# Nanobody design against a hybrid cluster protein-associated redox disulfide domain

The target is the hybrid cluster protein-associated redox disulfide domain protein from Oscillospiraceae.

Target sequence: MDFKVTEDTIIGDIMDADETTAEYFLEMGMHCLFCPSSRGETVAQACEVHGVDPKELIAKLNAHFAG

Starting nanobody, numbered sequentially along the chain: EVQLQASGGGLVQAGGSLRLSCAASGRLDDFLFIAWFRQAPGKEREFVTAILIRDGIRSYTDSVKGRFTISRDNAKNTVYLEMNSLKPEDTAVYYCATLGRSGRRRGPGWGERMYWGQGTQVTVSS

Predicted starting complex, target first:
């Protein structure tokens, strides 16, 4: 699978590509994303709100999509 | 179809303890995580804690860290929430919820795509 995540990737697109990615967000403590309004945020925006390093999350997500 | 049943709620004094149970209709290994949410009167449903089934990693909202513990019993397909040092602000209906590995897409966010159990009332008196 060639889906690639960057700081500019929209959360909703990640969810639509594979909803099982929810576990990586939970692992990082980003549980506010379970509210309906978070779909339109970029990875960078969501990470800033939660005080999370986007590089760490991006690495986990891209490892997931690489298989 | 996924079914979750939350139980164990009740009335306790501040500083008291309760243990909630979330019994699943299937094997826990078929789920990504089991999560607890709560909804106080007049408030939106909020995340409390989750346990990731793959590796047992636990996540807690800040207001419950150190007081609540989530655990699981795979033999009984049940997840537990042990609540200690309870405060009046913990008063809410508590729900367990999950996202399956072959989950259903029914909304704009993760919460709308999850399966929700019936709630159990927790009341903490001052």

All structures and effects on binding described here are computational predictions, not measurements.

## L52N, S59I and R113N

The variant with L52N, S59I and R113N ranks worse than its parent, the best design so far, which here is the starting nanobody. In the parent, CDR2 Leu52 lies against target Glu23 and Leu26, and Ser59 hydrogen-bonds to that leucine's backbone. CDR3 Arg113 forms salt bridges with target Asp16 and Glu19. The changes remove a nonpolar surface, a hydroxyl and a positive charge at once, and the model cannot place the variant reliably.

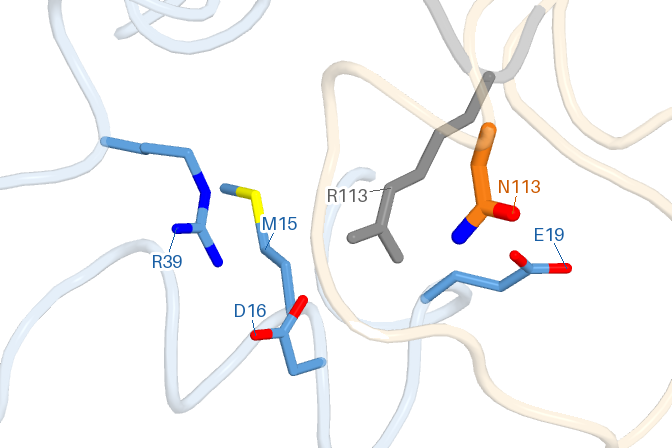
R113N near target Met15, Asp16, Glu19 and Arg39, with the old side chain gray, the new one orange and target residues blue. These views use one predicted model apiece and draw its polar contacts as dashes; the text follows the consensus of the predictions, so the two can differ.

## L52R, L99Y, G103H and M114L

Together, L52R, L99Y, G103H and M114L are expected to hurt. In the parent's CDR3, Leu99 touches target Glu19, the Gly103 backbone hydrogen-bonds to it, and Met114 rests on target Phe34. Larger residues at binder positions 52, 99 and 103 may crowd the interface, but the variant has no dependable pose in which to check this.

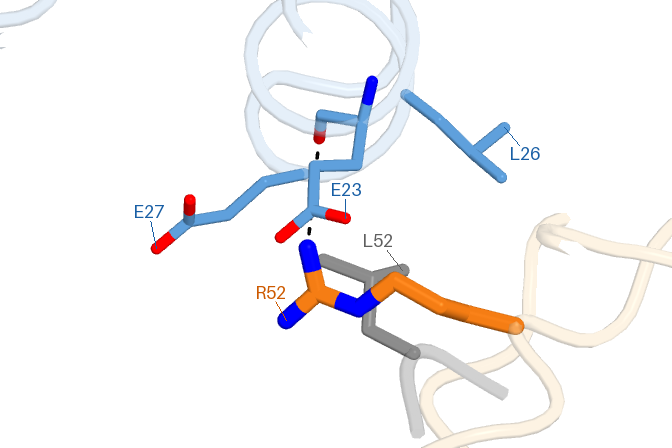
L52R beside target Glu23, Leu26 and Glu27.

## G103S and W110F

With G103S and W110F, the nanobody is less likely to bind, by the model. CDR3 Trp110 covers a largely hydrophobic patch of the target: Met15, Glu19, Ala22, Phe25, Leu33 and Phe34. Phenylalanine offers a smaller ring, while serine restricts the backbone at binder position 103. The predicted complex is too uncertain to show whether either matters.

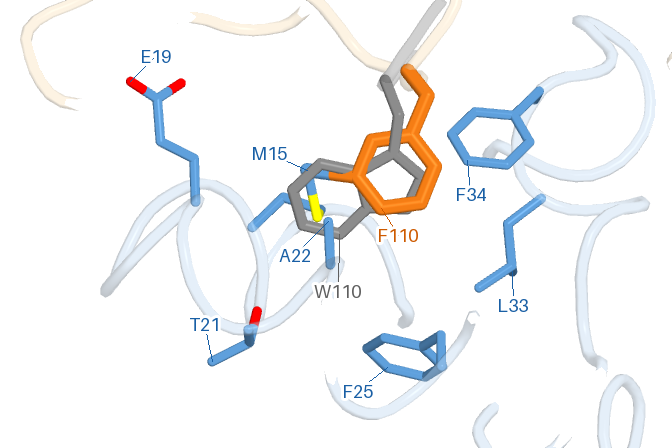
W110F among target residues including Met15, Ala22, Phe25, Leu33 and Phe34.

## G109Y and G111V

G109Y and G111V leave the ranking about the same, so the parent stays. In CDR3, Tyr109 hydrogen-bonds to the backbone of target Phe34 and reaches target Pro36 and Arg39. Val111 also settles against that phenylalanine. However, binder Trp110 loses target Phe25, and binder Phe47 and Glu112 lose contacts too, so gains and losses may cancel.

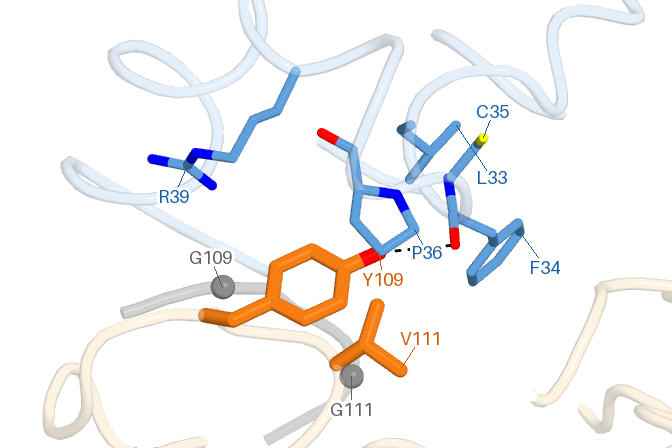
G109Y and G111V near target Phe34, Pro36 and Arg39, with the old binder laid onto the new pose.

## L99V and R105D

The CDR3 pair L99V and R105D is computed to be unfavorable. In the parent, Leu99 leans on target Glu19 and Arg105 only grazes it. Valine has less reach, and aspartate brings negative charge toward an acidic stretch of the target. Repulsion is plausible, though no reliable pose supports it.

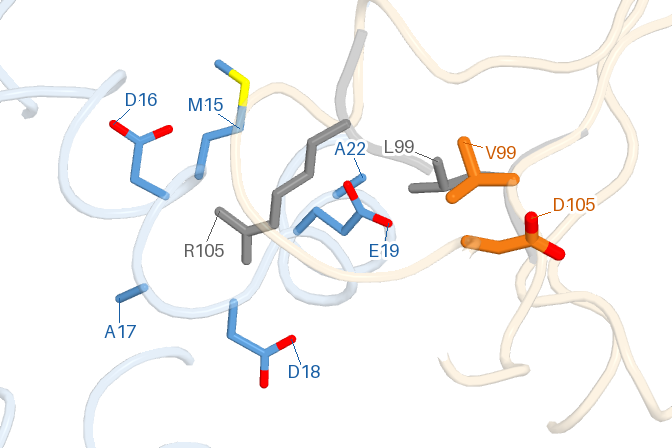
R105D and L99V near target Asp16, Asp18 and Glu19, with the variant laid onto the earlier design's pose.

## L52V and R58T

L52V and R58T, both in CDR2, are computed to be roughly neutral and are not kept. Val52 still touches target Leu26 but gives up target Glu23, and binder position 58 has no consistent contact with either side chain. A smaller hydrophobic residue appears to be tolerated at position 52.

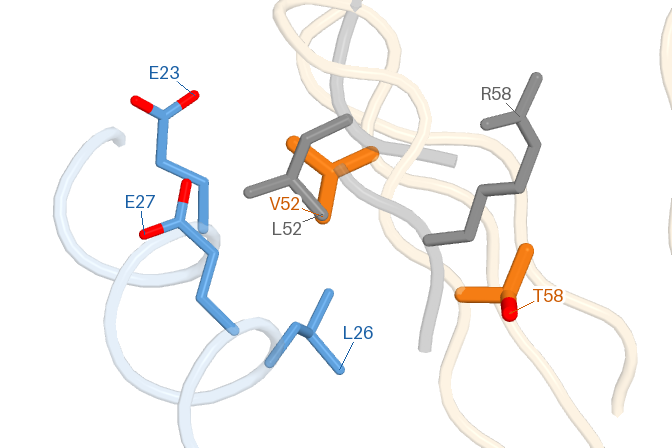
L52V and R58T, with target Glu23, Leu26 and Glu27.

## G103F, R104W and M114Y

A variant carrying G103F, R104W and M114Y ranks worse. In the parent's CDR3, Gly103 bonds to target Glu19 through its backbone, Arg104 brushes the same glutamate, and Met114 meets target Phe34. Adding aromatic bulk and removing a positive charge probably suits this acidic region poorly, although the model finds no clear arrangement for the complex.

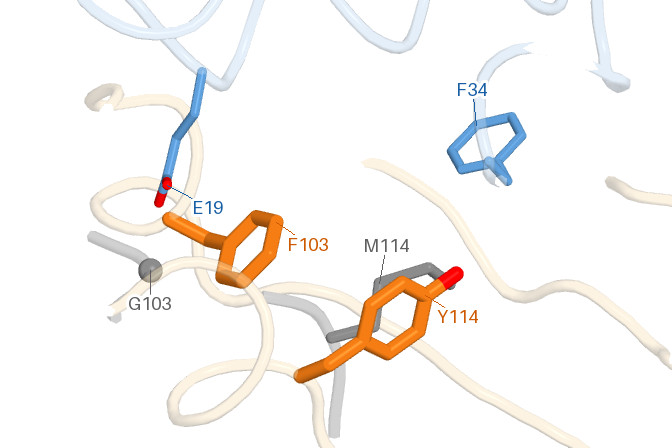
M114Y and G103F near target Glu19 and Phe34, with the variant laid onto the earlier design's pose.

## L32I, I57R, W110F and G111M

The combination of L32I, I57R, W110F and G111M ranks better and becomes the parent. CDR1 Ile32 adds target Glu23 to the existing contact with target Thr20. CDR2 Arg57 hydrogen-bonds to the backbone of target Glu27, where isoleucine only rested against the residue. Binder Phe110 keeps the tryptophan's contacts except target Phe25, and Met111 makes only light contact.

Elsewhere, binder Arg101 gains a salt bridge with target Glu23. The new polar contacts may contribute, but no change is isolated. W110F ranks worse alongside G103S in the starting design, so its accompanying changes seem to matter.

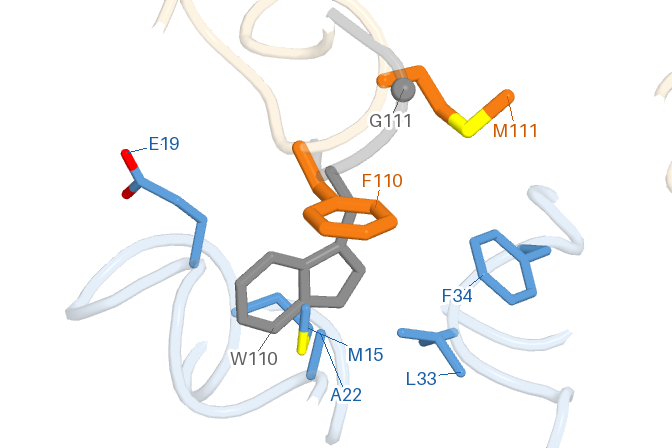
W110F and G111M near target Met15, Glu19, Ala22, Leu33 and Phe34, with the old binder laid onto the new pose.

## I32L and F110L

I32L with F110L is expected to hurt. Binder Leu110 retains target Ala22, Leu33 and Phe34 but no longer reaches Met15 or Glu19, suggesting that it underfills the patch. Binder Leu32 loses target Glu23, as does the Arg101 salt bridge. Binder Asp55 also ends up near the like charge of target Glu27, so the shortfall may have several sources.

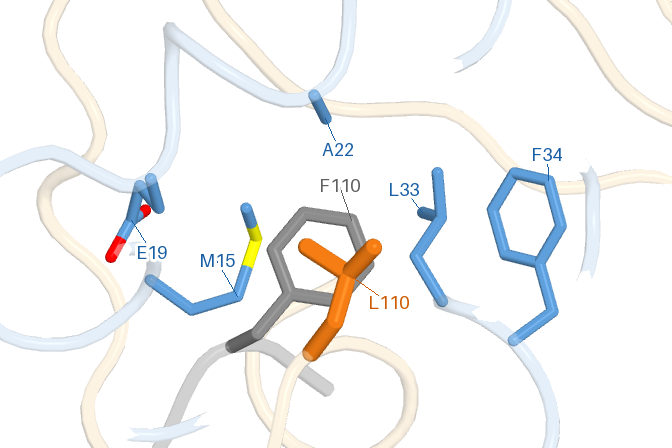
F110L beside target Met15, Glu19, Ala22, Leu33 and Phe34.

## F33Y, R104Y and R113H

With F33Y, R104Y and R113H, the design ranks far worse and has no trustworthy pose. In the parent, CDR1 Phe33 sits against target Ala22, Leu26 and Phe34, a nonpolar setting that may not accept a hydroxyl. Binder Arg104 and Arg113 both form salt bridges with target Glu19, so losing them together could also be costly.

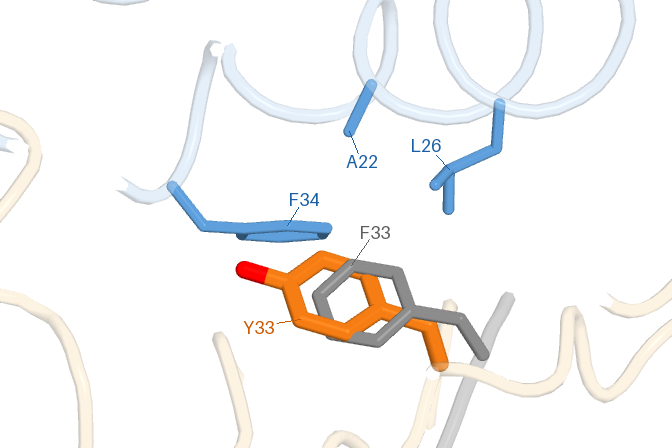
F33Y beside target Ala22, Leu26 and Phe34.

## F33I and R54N

F33I and R54N make the nanobody much less likely to bind, by the model. Isoleucine removes the binder's flat ring from between target Leu26 and Phe34. Asparagine cannot reproduce the salt bridges from CDR2 Arg54 to target Glu23 and Glu27. Either loss could explain why the model no longer settles on a complex.

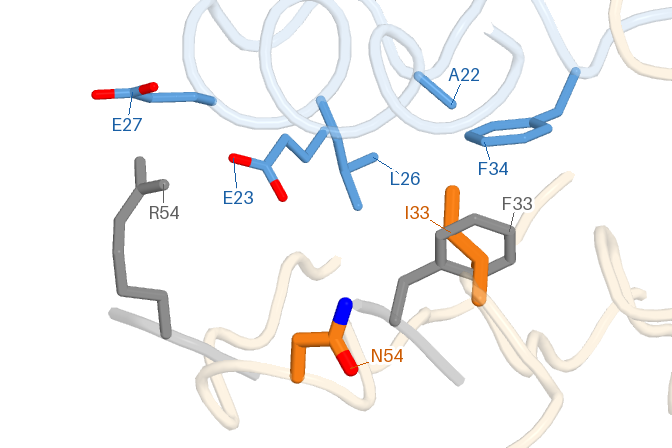
F33I and R54N, with target Ala22, Glu23, Leu26, Glu27 and Phe34.

## L52V and D55N

L52V and D55N are computed to be favorable, and both are carried forward. Binder Val52 keeps the leucine's contacts with target Glu23, Leu26 and Glu27. CDR2 Asp55 only skims that last glutamate, whereas Asn55 hydrogen-bonds to it. Binder Phe47 and Ala50 regain target Leu26, although the Arg101 salt bridge is lost. Replacing an acid with a neutral donor beside a glutamate is a likely benefit, but it is not tested alone.

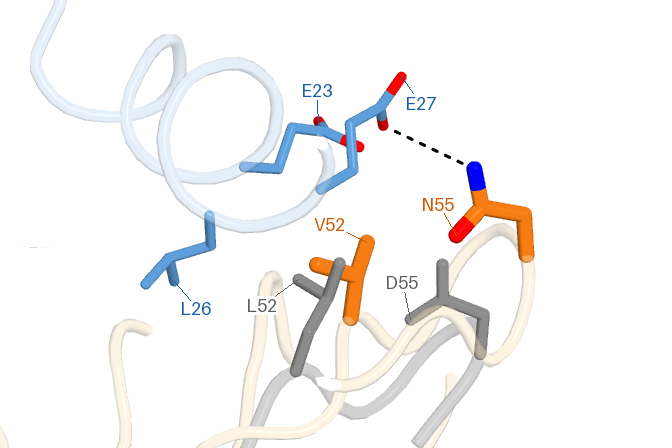
L52V and D55N beside target Glu23, Leu26 and Glu27.

## I32H, F33V, A50I and V52Y

The set I32H, F33V, A50I and V52Y ranks far worse. In the parent, binder Phe33, Ala50 and Val52 all contact target Leu26, while Ile32 lies against target Thr20 and Glu23. Shrinking the ring while enlarging the CDR2 residues probably spoils the fit around the leucine, though the variant's placement is too uncertain to confirm it.

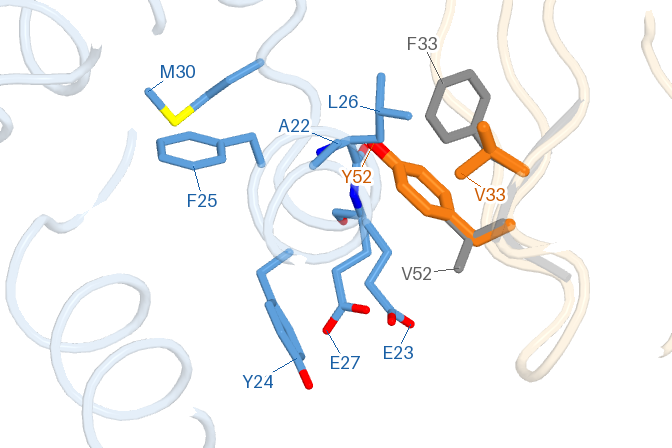
V52Y and F33V near target Ala22, Glu23, Leu26 and Glu27, with the variant laid onto the earlier design's pose.

## V52L and F110H

V52L and F110H are computed to be strongly unfavorable, leaving no reliable pose. Leucine at binder position 52 is compatible with the earlier parents, which makes His110 the stronger suspect. Its smaller, polar ring is probably a poor replacement for phenylalanine against target Met15, Ala22, Leu33 and Phe34.

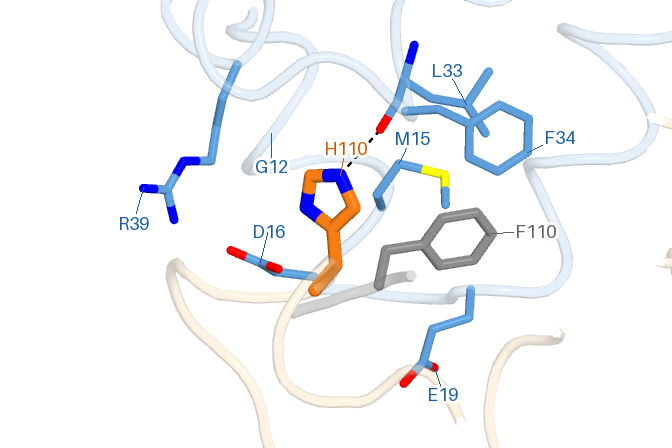
F110H among target residues including Met15, Glu19, Leu33 and Phe34.

## I34V and G103S

The variant with I34V and G103S ranks better and is the new parent. Neither CDR1 position 34 nor CDR3 position 103 touches the target consistently, before or after, and binder Val52 loses target Leu26 and Glu27. The contacts do not explain the gain. Ser103 and Phe110 rank worse together in the starting design but are tolerated in this background.

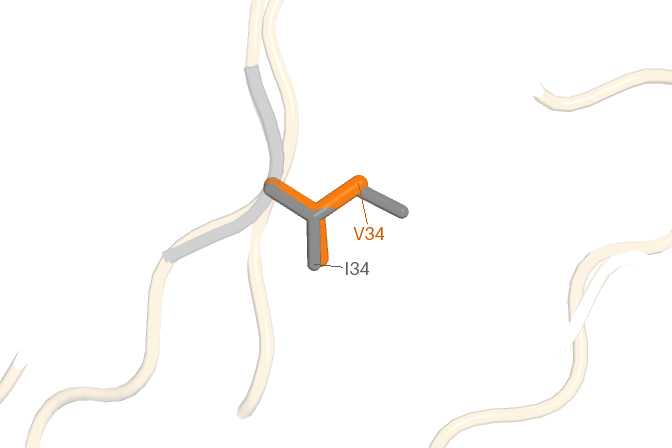
I34V, with no target residue close enough to be drawn.

## N55D, S59N, L99F and R113K

N55D, S59N, L99F and R113K are together expected to hurt considerably. Binder Asn59 adds hydrogen bonds to the backbone of target Leu26 and Met30, and Phe99 and Lys113 preserve the contacts with target Glu19. However, binder Asp55 exchanges a hydrogen bond to target Glu27 for a like-charge approach, and Phe47 and Ala50 lose target Leu26. These losses seem to outweigh the added bonds.

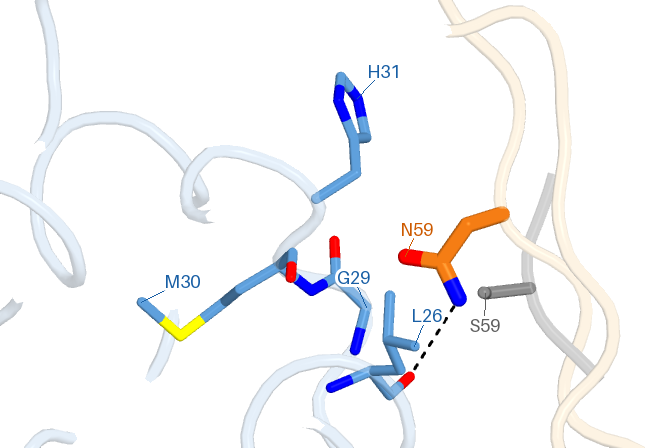
S59N beside target Leu26, Gly29, Met30 and His31.

## G109D, R113H and M114L

With the CDR3 changes G109D, R113H and M114L, the design is more likely to bind, by the model, and it replaces the parent. Binder His113 touches and hydrogen-bonds to target Glu19 in place of a salt bridge. Asp109 has no regular partner, and Leu114 loosens the contact with target Phe34.

Binder Arg104 loses its salt bridge, but Ser103 and the Arg105 backbone now bond to target Glu19, and Arg106 bonds to the backbone of target Asp16. This rearranged network may account for the gain. R113H and M114L each appear in a lower-ranked variant above, a reminder that a group's outcome does not judge each member.

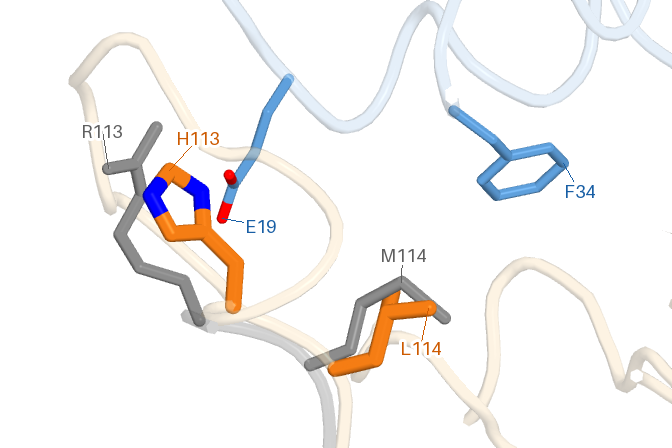
R113H and M114L beside target Glu19 and Phe34.

## D29S, I32A, G100P and P108G

D29S, I32A, G100P and P108G are expected to help, and all are kept. In CDR1, Ser29 stays clear of the target and Ala32 largely withdraws from target Thr20 and Glu23. In CDR3, Pro100 and Gly108 make only glancing contact. The gains appear elsewhere: binder Arg54 reaches target Tyr24, Leu99 reaches target Thr20, and Arg101 recovers its salt bridge with target Glu23. Altered loop shape or the removal of an acid could be responsible.

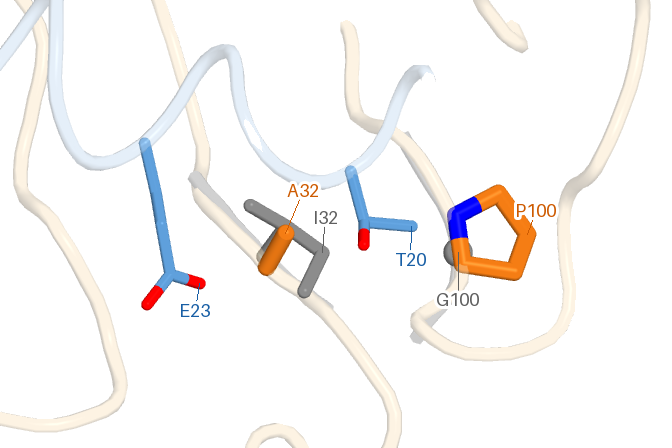
I32A and G100P near target Thr20 and Glu23.

## R105V, R106Y, G107M and G108L

Changing a CDR3 stretch with R105V, R106Y, G107M and G108L gives a variant that ranks far worse and cannot be placed with confidence. In the parent, the Arg105 backbone bonds to target Glu19, while Arg106 and the Gly107 backbone engage target Asp16. The replacements remove positive charge and glycine flexibility, which probably help the loop follow this acidic surface.

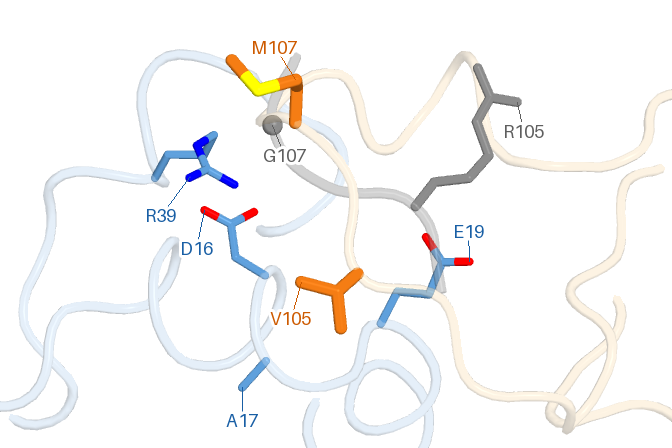
G107M and R105V near target Asp16, Glu19 and Arg39.

## What the target wants from a binder

The best design is the variant that adds D29S, I32A, G100P and P108G. It ranks far better than the starting nanobody, and its predicted interface is confident.

Final sequence: EVQLQASGGGLVQAGGSLRLSCAASGRLSDFAFVAWFRQAPGKEREFVTAIVIRNGRRSYTDSVKGRFTISRDNAKNTVYLEMNSLKPEDTAVYYCATLPRSSRRRGGDFMEHLYWGQGTQVTVSS

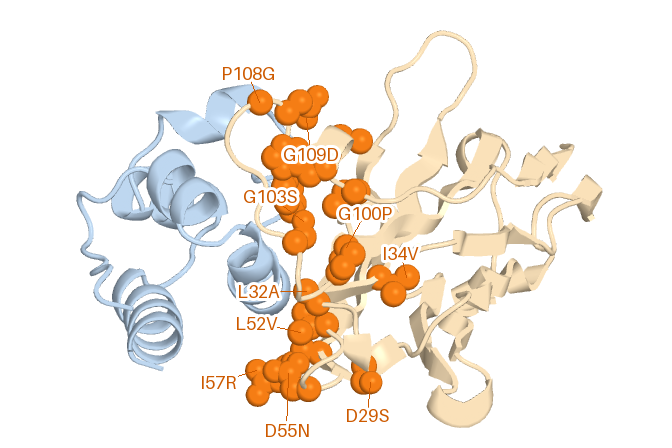
The final complex, with the target pale blue, the binder pale orange and side chains that differ from the start as orange spheres.

The predictions favor hydrophobic cover for target Leu26, in a helix, and Phe34, in a loop. Binder Phe33 and framework Phe47 touch both, supported by Phe37, Ala50 and Met111. Binder position 110 appears to want a nonpolar aromatic ring spanning target Met15, Ala22, Leu33 and Phe34. Position 52 accepts valine or leucine.

Around this core, the predictions favor positive charges and hydrogen-bond donors. Binder Arg54, Asn55, Arg57 and Arg101 serve target Glu23 and Glu27, and Ser59 bonds to the backbone of target Leu26. The CDR3 stretch from Ser103 to Gly107, along with His113, engages target Asp16, Asp18 and Glu19, partly through its backbone.

The predictions argue against replacing binder Phe33 or Leu99, putting leucine or histidine at 110, placing an acid at 55, or filling positions 103 to 108 with bulky, uncharged residues. Every variant combines several changes, so these preferences remain inferences and can depend on the surrounding sequence.